# Mutational analysis of a nanobody against a DUF2283 domain-containing protein

The target is a DUF2283 domain-containing protein.

Target sequence: MEIKYAKDIDILNIELEPGNFEYSEELAEGIILDIGHDGEILSIEIFDVSKRLEEEVTQKIAQKYLAPA

Starting nanobody, numbered sequentially rather than by antibody convention: QVQLVESGGGLVQAGGSLRLSCAASGFVFSYAIMGWYRQAPGKQRELVAAITGDGRTVYGDSVKGRFTISRGNAKNTVYLQMNSLSVEDTAVYYCARLKVSDGGGGFDEDYAYWGQGTQVTVSS

Predicted starting complex, target first:
Amino acid sequence: MEIKYAKDIDILNIELEPGNFEYSEELAEGIILDIGHDGEILSIEIFDVSKRLEEEVTQKIAQKYLAPA
Amino acid sequence: QVQLVESGGGLVQAGGSLRLSCAASGFVFSYAIMGWYRQAPGKQRELVAAITGDGRTVYGDSVKGRFTISRGNAKNTVYLQMNSLSVEDTAVYYCARLKVSDGGGGFDEDYAYWGQGTQVTVSS
Repeated sequence: MEIKYAKDIDILNIELEPGNFEYSEELAEGIILDIGHDGEILSIEIFDVSKRLEEEVTQKIAQKYLAPA
Repeated sequence: QVQLVESGGGLVQAGGSLRLSCAASGFVFSYAIMGWYRQAPGKQRELVAAITGDGRTVYGDSVKGRFTISRGNAKNTVYLQMNSLSVEDTAVYYCARLKVSDGGGGFDEDYAYWGQGTQVTVSS
């Protein structure tokens, strides 16, 4: 499981497992699932993260999941 | 089923213009990060432009000011307007559905979904 947060565009991406991407669907507004050919959930994308979480929590996510350059 | 279909490539004179289109299906286009990459013979694939679902854009340094990425969410299509073309722009251009990278402001090509590519050839 890999978790990546792009602070500049405010998107959190959670890669759950490898697989062959078949389609995506919207679970809720701004929460997108990528579905594999076998029906498995490959990833979850969460948009507008800072609008959903308090600023302190968002900063902790950014500090933890921003990789060194 | 996810599909990306590029069109609009071809032969163009230096100083000319060309518009690429990429028709997308099988995913939630309005939220997707879409992009154009290119690969010239003997060179590594490089980012040309990307656009977020809400319209924020980023451009490679070599195309900034000459190329414009845009999207038509009603048509599930992303576009690349290429102006002031030079021979250095000759490459295969790939449409991609992109994933964010580790917070560094880039995209993770290992998780991207790629179109088949369209050839752009700029003659002098």

All structures and outcomes described here are computed predictions, plausible but unverified by measurement.

## 1. G105L

Binder Gly105, in CDR3, only grazes target Asp8. Introducing G105L greatly decreases the predicted affinity. The model cannot place this candidate reliably, so its contacts offer no explanation, although an exposed hydrophobic side chain may suit this loop poorly. The starting sequence remains the working design.

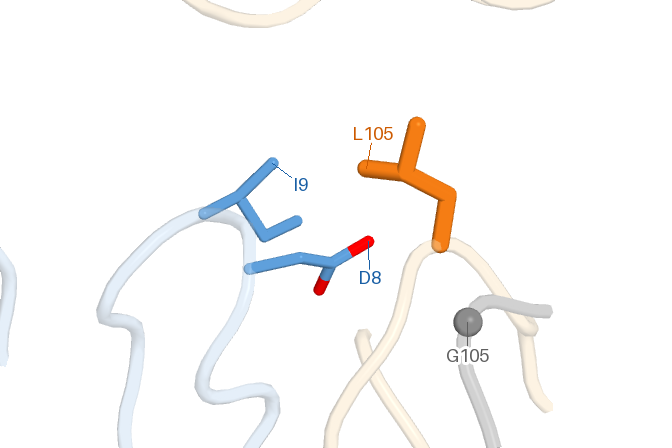
G105L is overlaid on the earlier pose near target Asp8 and Ile9, with the old residue gray, the new orange and the target's residues blue. Each close-up shows one of several predicted models, with close polar atoms joined by dashes; some don't hold up in repeat predictions, and the text doesn't count them.

## 2. G105E

The same glycine, at the edge of target Asp8, now becomes glutamate. G105E is predicted to make the nanobody a tighter binder than the working design, and it is carried forward. Glu105 has no steady target partner, and binder Arg97 loses its salt bridge to target Glu45, so the contacts do not explain the gain. The contrast with leucine suggests a preference for a well-solvated residue.

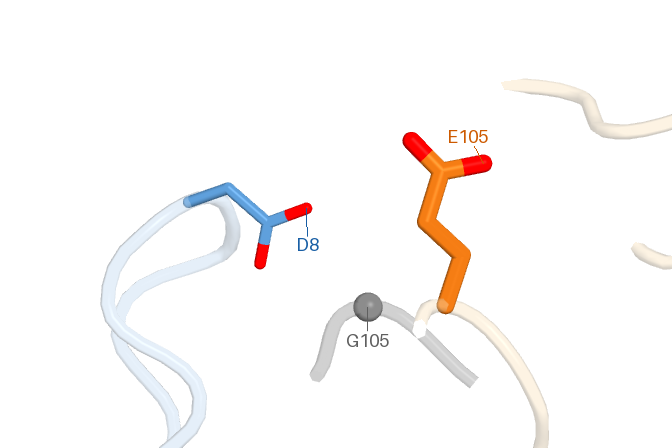
G105E is shown beside target Asp8.

## 3. S101G

Binder Ser101, in CDR3, lightly brushes target Lys4 and Ala67. With S101G included, the candidate is expected to outbind the working design, and the mutation is kept. Gly101 remains peripheral, but its neighbors engage target Asn13: binder Lys99 packs against it and Val100 gains a backbone hydrogen bond. The salt bridge to target Lys4 passes from binder Asp108 to Asp102. Glycine's backbone freedom may let the loop settle more favorably.

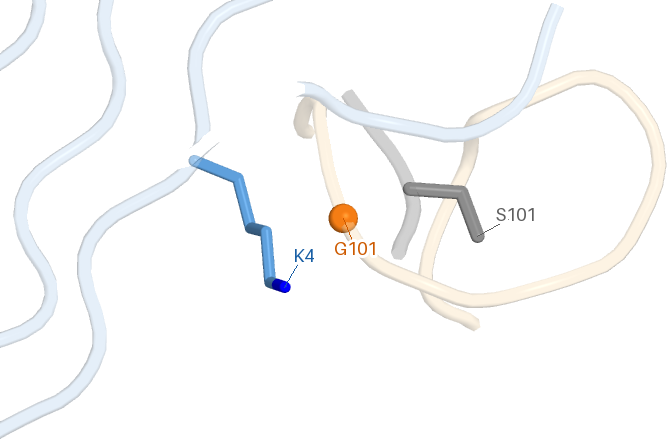
S101G is shown beside target Lys4.

## 4. R97L+G106W

In the binder's CDR3, Arg97 rests against target Phe21 and pairs with target Asp34, while Gly106 skims target Ala67 and Pro68. Introducing R97L+G106W sharply lowers the computed affinity. No dependable binding arrangement emerges. Either the lost charge or the added bulk could be responsible, and this candidate cannot separate them.

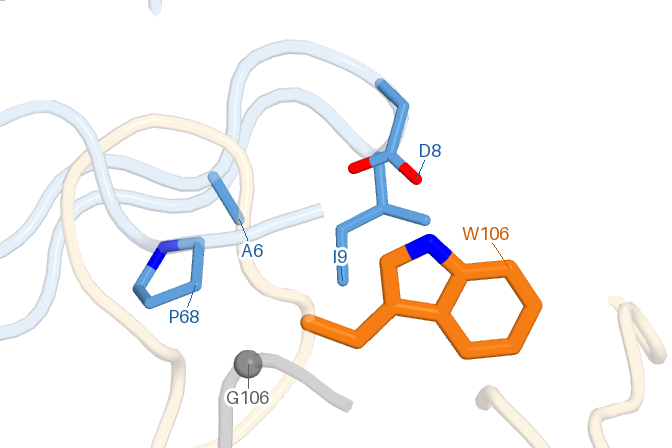
G106W is overlaid on the earlier pose near target Ala6, Asp8, Ile9 and Pro68.

## 5. R97K

Binder Arg97, which contacts target Phe21 and Asp34, becomes lysine. R97K is predicted to make the nanobody a much looser binder. Its position on the target becomes uncertain. Positive charge alone therefore seems insufficient: the site may require arginine's reach or the hydrogen-bonding geometry of its flat guanidinium group.

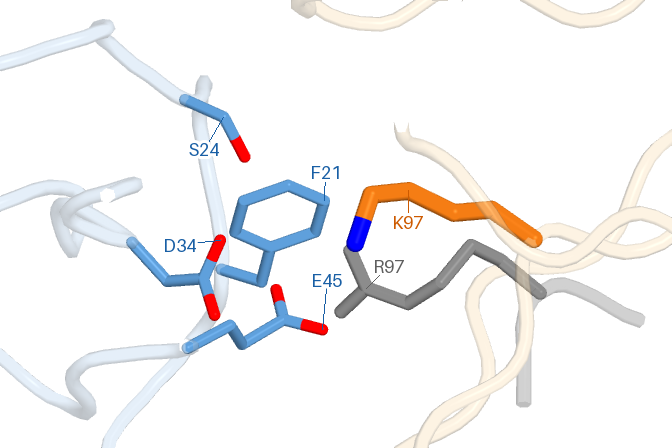
R97K is shown with target Phe21, Ser24, Asp34 and Glu45.

## 6. Y113L

Binder Tyr113, at the end of CDR3, lies against target Phe21. With Y113L included, the candidate is expected to underperform the working design, which stays unchanged. Leu113 still meets target Phe21, and binder Val28 gains packing with target Ser24. However, binder Val2 loses its backbone hydrogen bond and packing with target Glu22, and binder Arg97 leaves target Phe21. These nearby losses may contribute to the decline.

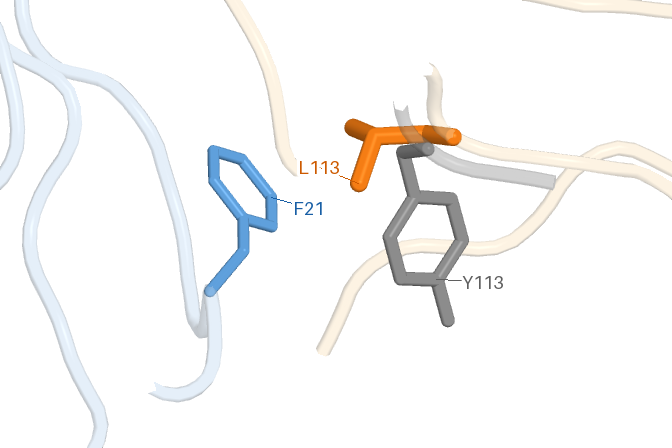
Y113L is shown beside target Phe21.

## 7. Y31T

Binder Tyr31, in CDR1, packs against target Gly30, Ile32 and Phe47 and hydrogen-bonds to the Gly30 backbone. Introducing Y31T greatly reduces the modelled affinity. No reliable complex results. Threonine retains a hydroxyl but is probably too short to cover the hydrophobic patch or reach the same backbone partner.

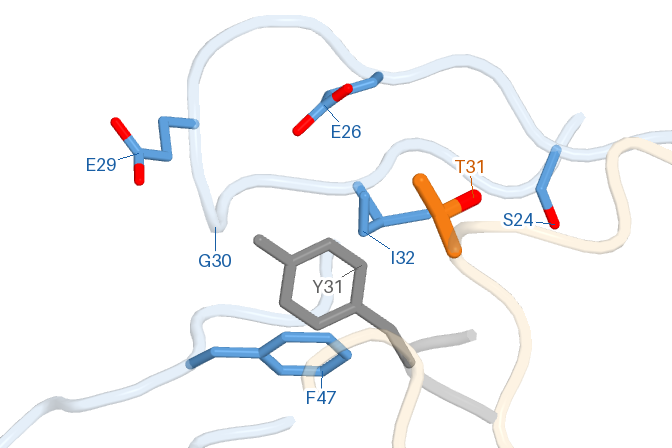
Y31T is shown with target residues including Gly30, Ile32 and Phe47.

## 8. R56Y

Binder Arg56, in CDR2, hydrogen-bonds to the backbone of target Asp8 and leans on target Ile9. R56Y makes the nanobody a far looser binder in the prediction. Tyr56 keeps the packing but not the hydrogen bond. Elsewhere, binder Lys99 loses contact with target Asn13 and its salt bridge to target Glu15, which now lies near the like-charged binder Asp108. The rigid ring may shift the binder enough to disturb CDR3.

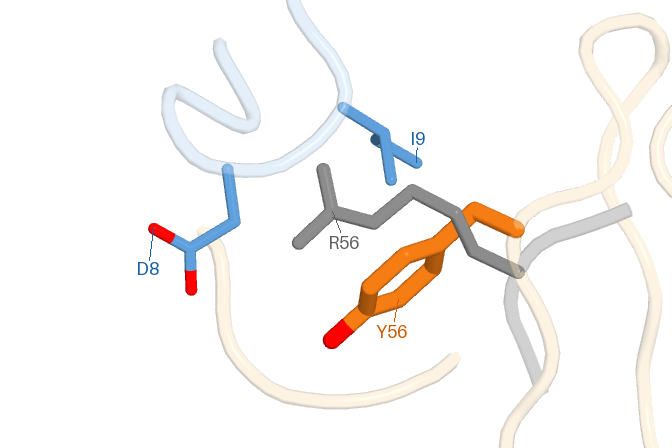
R56Y is shown with target Asp8 and Ile9.

## 9. R56V+Y113L

This candidate replaces binder Arg56, which contacts target Asp8 and Ile9, and binder Tyr113, which contacts target Phe21. With R56V+Y113L included, it is expected to outbind the working design, and both mutations join G105E and S101G.

Val56 packs against target Ile9 and Leu113 against target Phe21. Binder Val28 gains packing with target Ser24, but binder Val2 and Gly26 lose backbone hydrogen bonds, and binder Asp54 approaches the like-charged target Asp48. These contacts do not readily explain the gain. Because Y113L alone is unfavorable, the benefit appears to require R56V, either by itself or in combination. Compact valine may fit against target Ile9 better than arginine or tyrosine does.

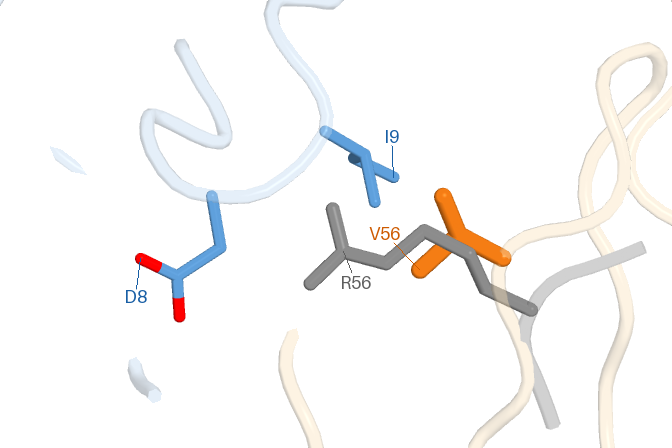
R56V is shown with target Asp8 and Ile9.

## 10. K99T

Binder Lys99, in CDR3, forms salt bridges with target Glu15 and Asp34, hydrogen-bonds to target Ser43, and packs against target Asn13 and Glu45. Introducing K99T causes a large fall in predicted affinity. The binding mode is no longer well defined, plausibly because short, neutral threonine can neither reach this acidic cluster nor offset its charge.

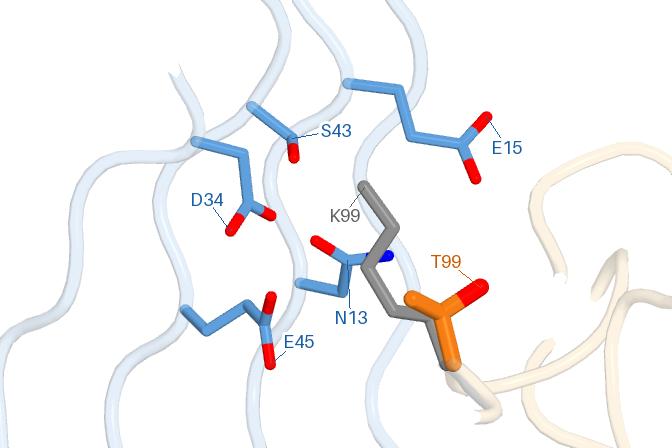
K99T is shown with target Asn13, Glu15, Asp34, Ser43 and Glu45.

## 11. R97K

In the current working design, binder Arg97 pairs with target Asp34 but no longer rests on target Phe21. R97K again yields a much looser binder in the model. The complex is again uncertain, which suggests that the preference for arginine reflects salt-bridge geometry more than aromatic packing.

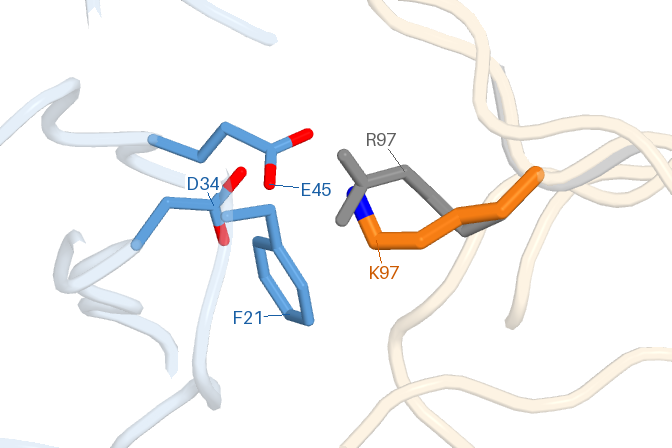
R97K is overlaid on the earlier pose near target Phe21, Asp34 and Glu45.

## 12. D102A+L113R

Binder Asp102, in CDR3, packs and forms a salt bridge with target Lys4 while lying near the like-charged target Glu2. Binder Leu113 contacts target Phe21. With D102A+L113R included, the candidate is expected to fall far short of the working design. It has no trustworthy docked structure. The lost salt bridge, a charge placed at a hydrophobic contact, or both may outweigh any relief of repulsion.

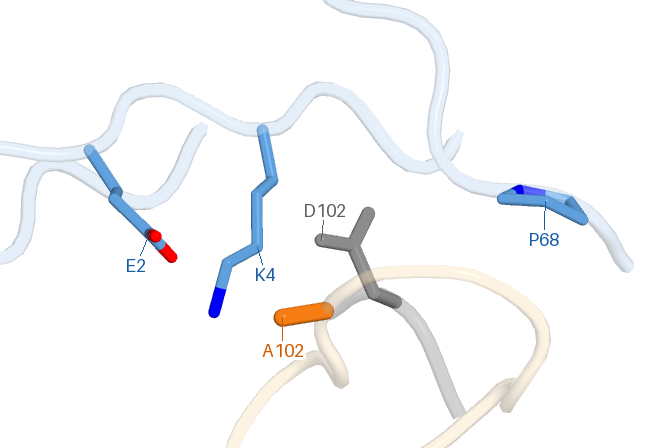
D102A is shown with target Glu2, Lys4 and Pro68.

## 13. I33L

Binder Ile33, in CDR1, sits against target Ile11. Introducing I33L leaves the predicted affinity essentially unchanged, and the working design keeps isoleucine. Leu33 meets target Ile9 instead, apparently exchanging one hydrophobic contact for a comparable one.

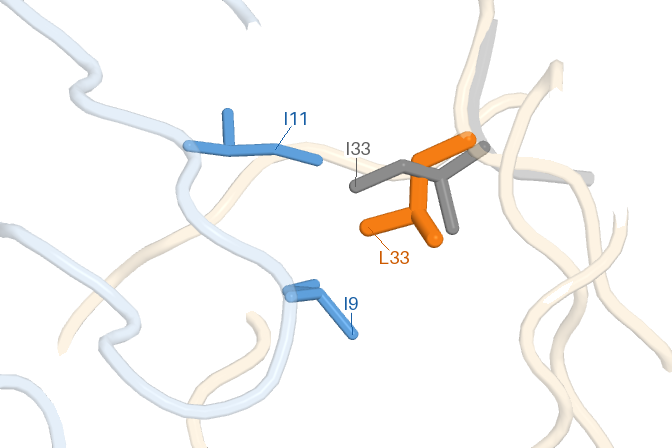
I33L is shown with target Ile9 and Ile11.

## 14. F107V

Binder Phe107, in CDR3, makes only marginal contact with target Ile9. F107V is predicted to loosen binding greatly. The model finds no convincing placement, a result that so slight a contact does not explain. The ring may instead support the shape of CDR3 from within the nanobody.

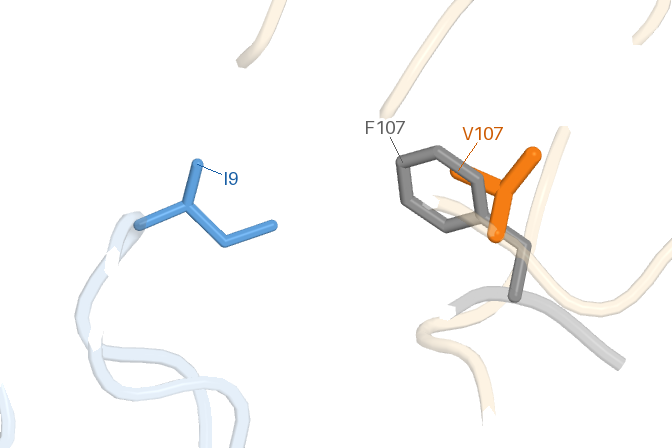
F107V is shown beside target Ile9.

## 15. D102E+Y111V

Binder Asp102 pairs with target Lys4, while binder Tyr111, also in CDR3, hydrogen-bonds to target Glu2 and lies against target Glu15. With D102E+Y111V included, the candidate is expected to underperform the working design by a wide margin. Its interface cannot be assigned with confidence. Glutamate lengthens the acidic side chain and valine removes both ring and hydroxyl, so either could be responsible.

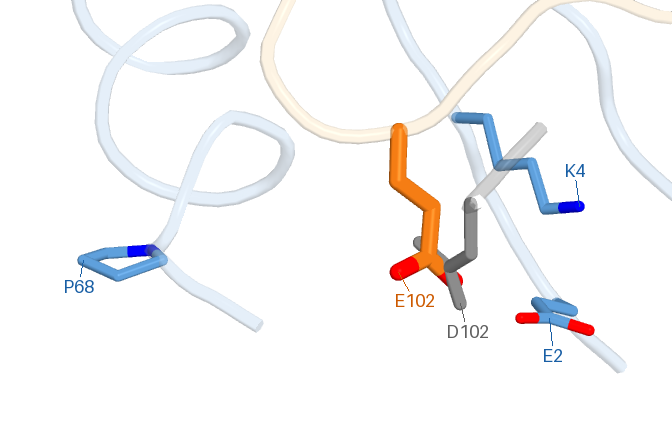
D102E is shown with target Glu2, Lys4 and Pro68.

## 16. F27R+Y31L

In CDR1, binder Phe27 contacts target Phe21. Binder Tyr31 now spans target Glu26, Glu29, Gly30, Ile32 and Phe47, keeping its hydrogen bond to the Gly30 backbone. Introducing F27R+Y31L strongly decreases the computed affinity. No clear binding mode remains. This agrees with the importance of tyrosine suggested by Y31T, although F27R may also contribute.

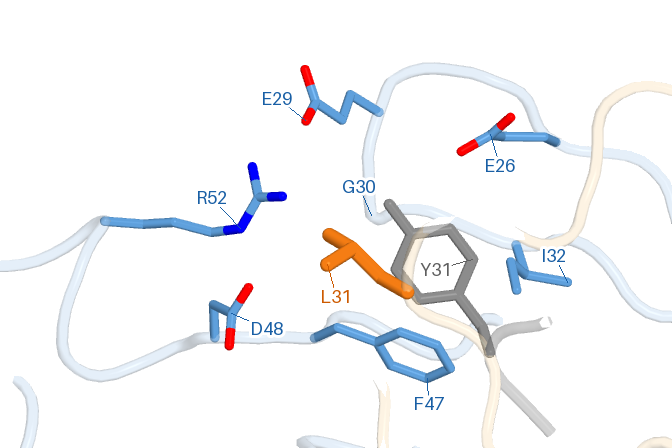
Y31L is shown with target residues including Glu26, Glu29, Gly30, Ile32 and Phe47.

## 17. F27M+V100I

Binder Phe27 rests on target Phe21. Binder Val100, in CDR3, packs against target Lys4, Ala6 and Ile11 and makes a backbone hydrogen bond to target Asn13. F27M+V100I is predicted to make the nanobody a far looser binder.

Met27 leaves target Phe21 and only grazes target Ser24. Ile100 adds packing with target Tyr5 and Asn13 but loses the hydrogen bond. Binder Lys99 switches a salt bridge from target Glu15 to Glu45, and binder Asp108 gains one with target Lys4. The new contacts seemingly fail to compensate for lost aromatic packing or a displaced CDR3, but neither mutation can be singled out.

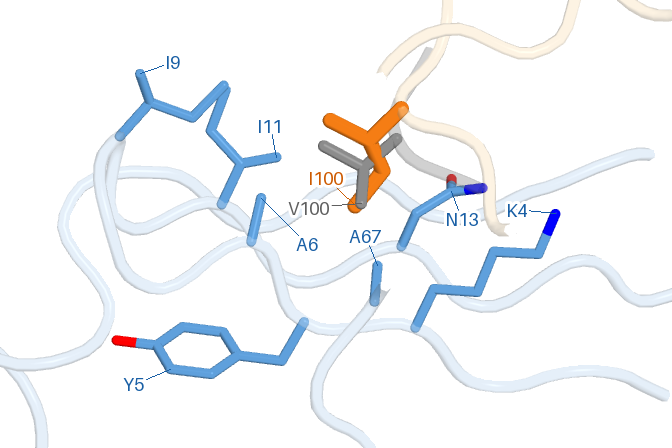
V100I is shown with target residues including Lys4, Tyr5, Ala6, Ile11 and Asn13.

## Final design and target preferences

The best design carries R56V+S101G+G105E+Y113L. It is predicted to bind far better than the starting nanobody, and its interface is modelled with confidence.

Final sequence: QVQLVESGGGLVQAGGSLRLSCAASGFVFSYAIMGWYRQAPGKQRELVAAITGDGVTVYGDSVKGRFTISRGNAKNTVYLQMNSLSVEDTAVYYCARLKVGDGGEGFDEDYALWGQGTQVTVSS

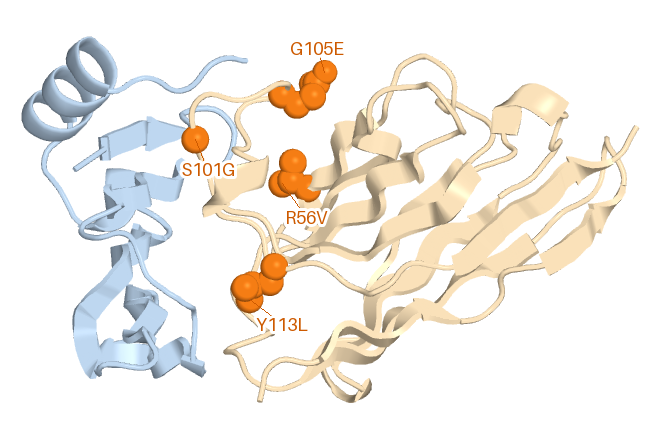
The final complex is shown with the target pale blue, the binder pale orange and the mutated side chains as orange spheres.

The predictions favor a binder that meets the target's acidic cluster with long, basic side chains: arginine specifically at position 97, facing target Asp34, and lysine at 99, bridging target Glu15 and Asp34. They also favor binder Tyr31 over target Gly30, Ile32 and Phe47, and binder Phe107 despite its slight contact.

Target Ile9 and Ile11 appear to suit aliphatic partners, with isoleucine or leucine at binder position 33 and valine at 56. Leucine at 113, against target Phe21, is favored only alongside that valine. Within CDR3, glycine is preferred at 101 and glutamate at 105. Binder Phe27, Val100, Asp102 and Tyr111 are reasonable to retain, although the evidence comes only from paired mutations.

The predictions argue against shortening binder residues 31, 99 or 107, treating lysine as equivalent to arginine at 97, and placing tyrosine at 56 or leucine at 105.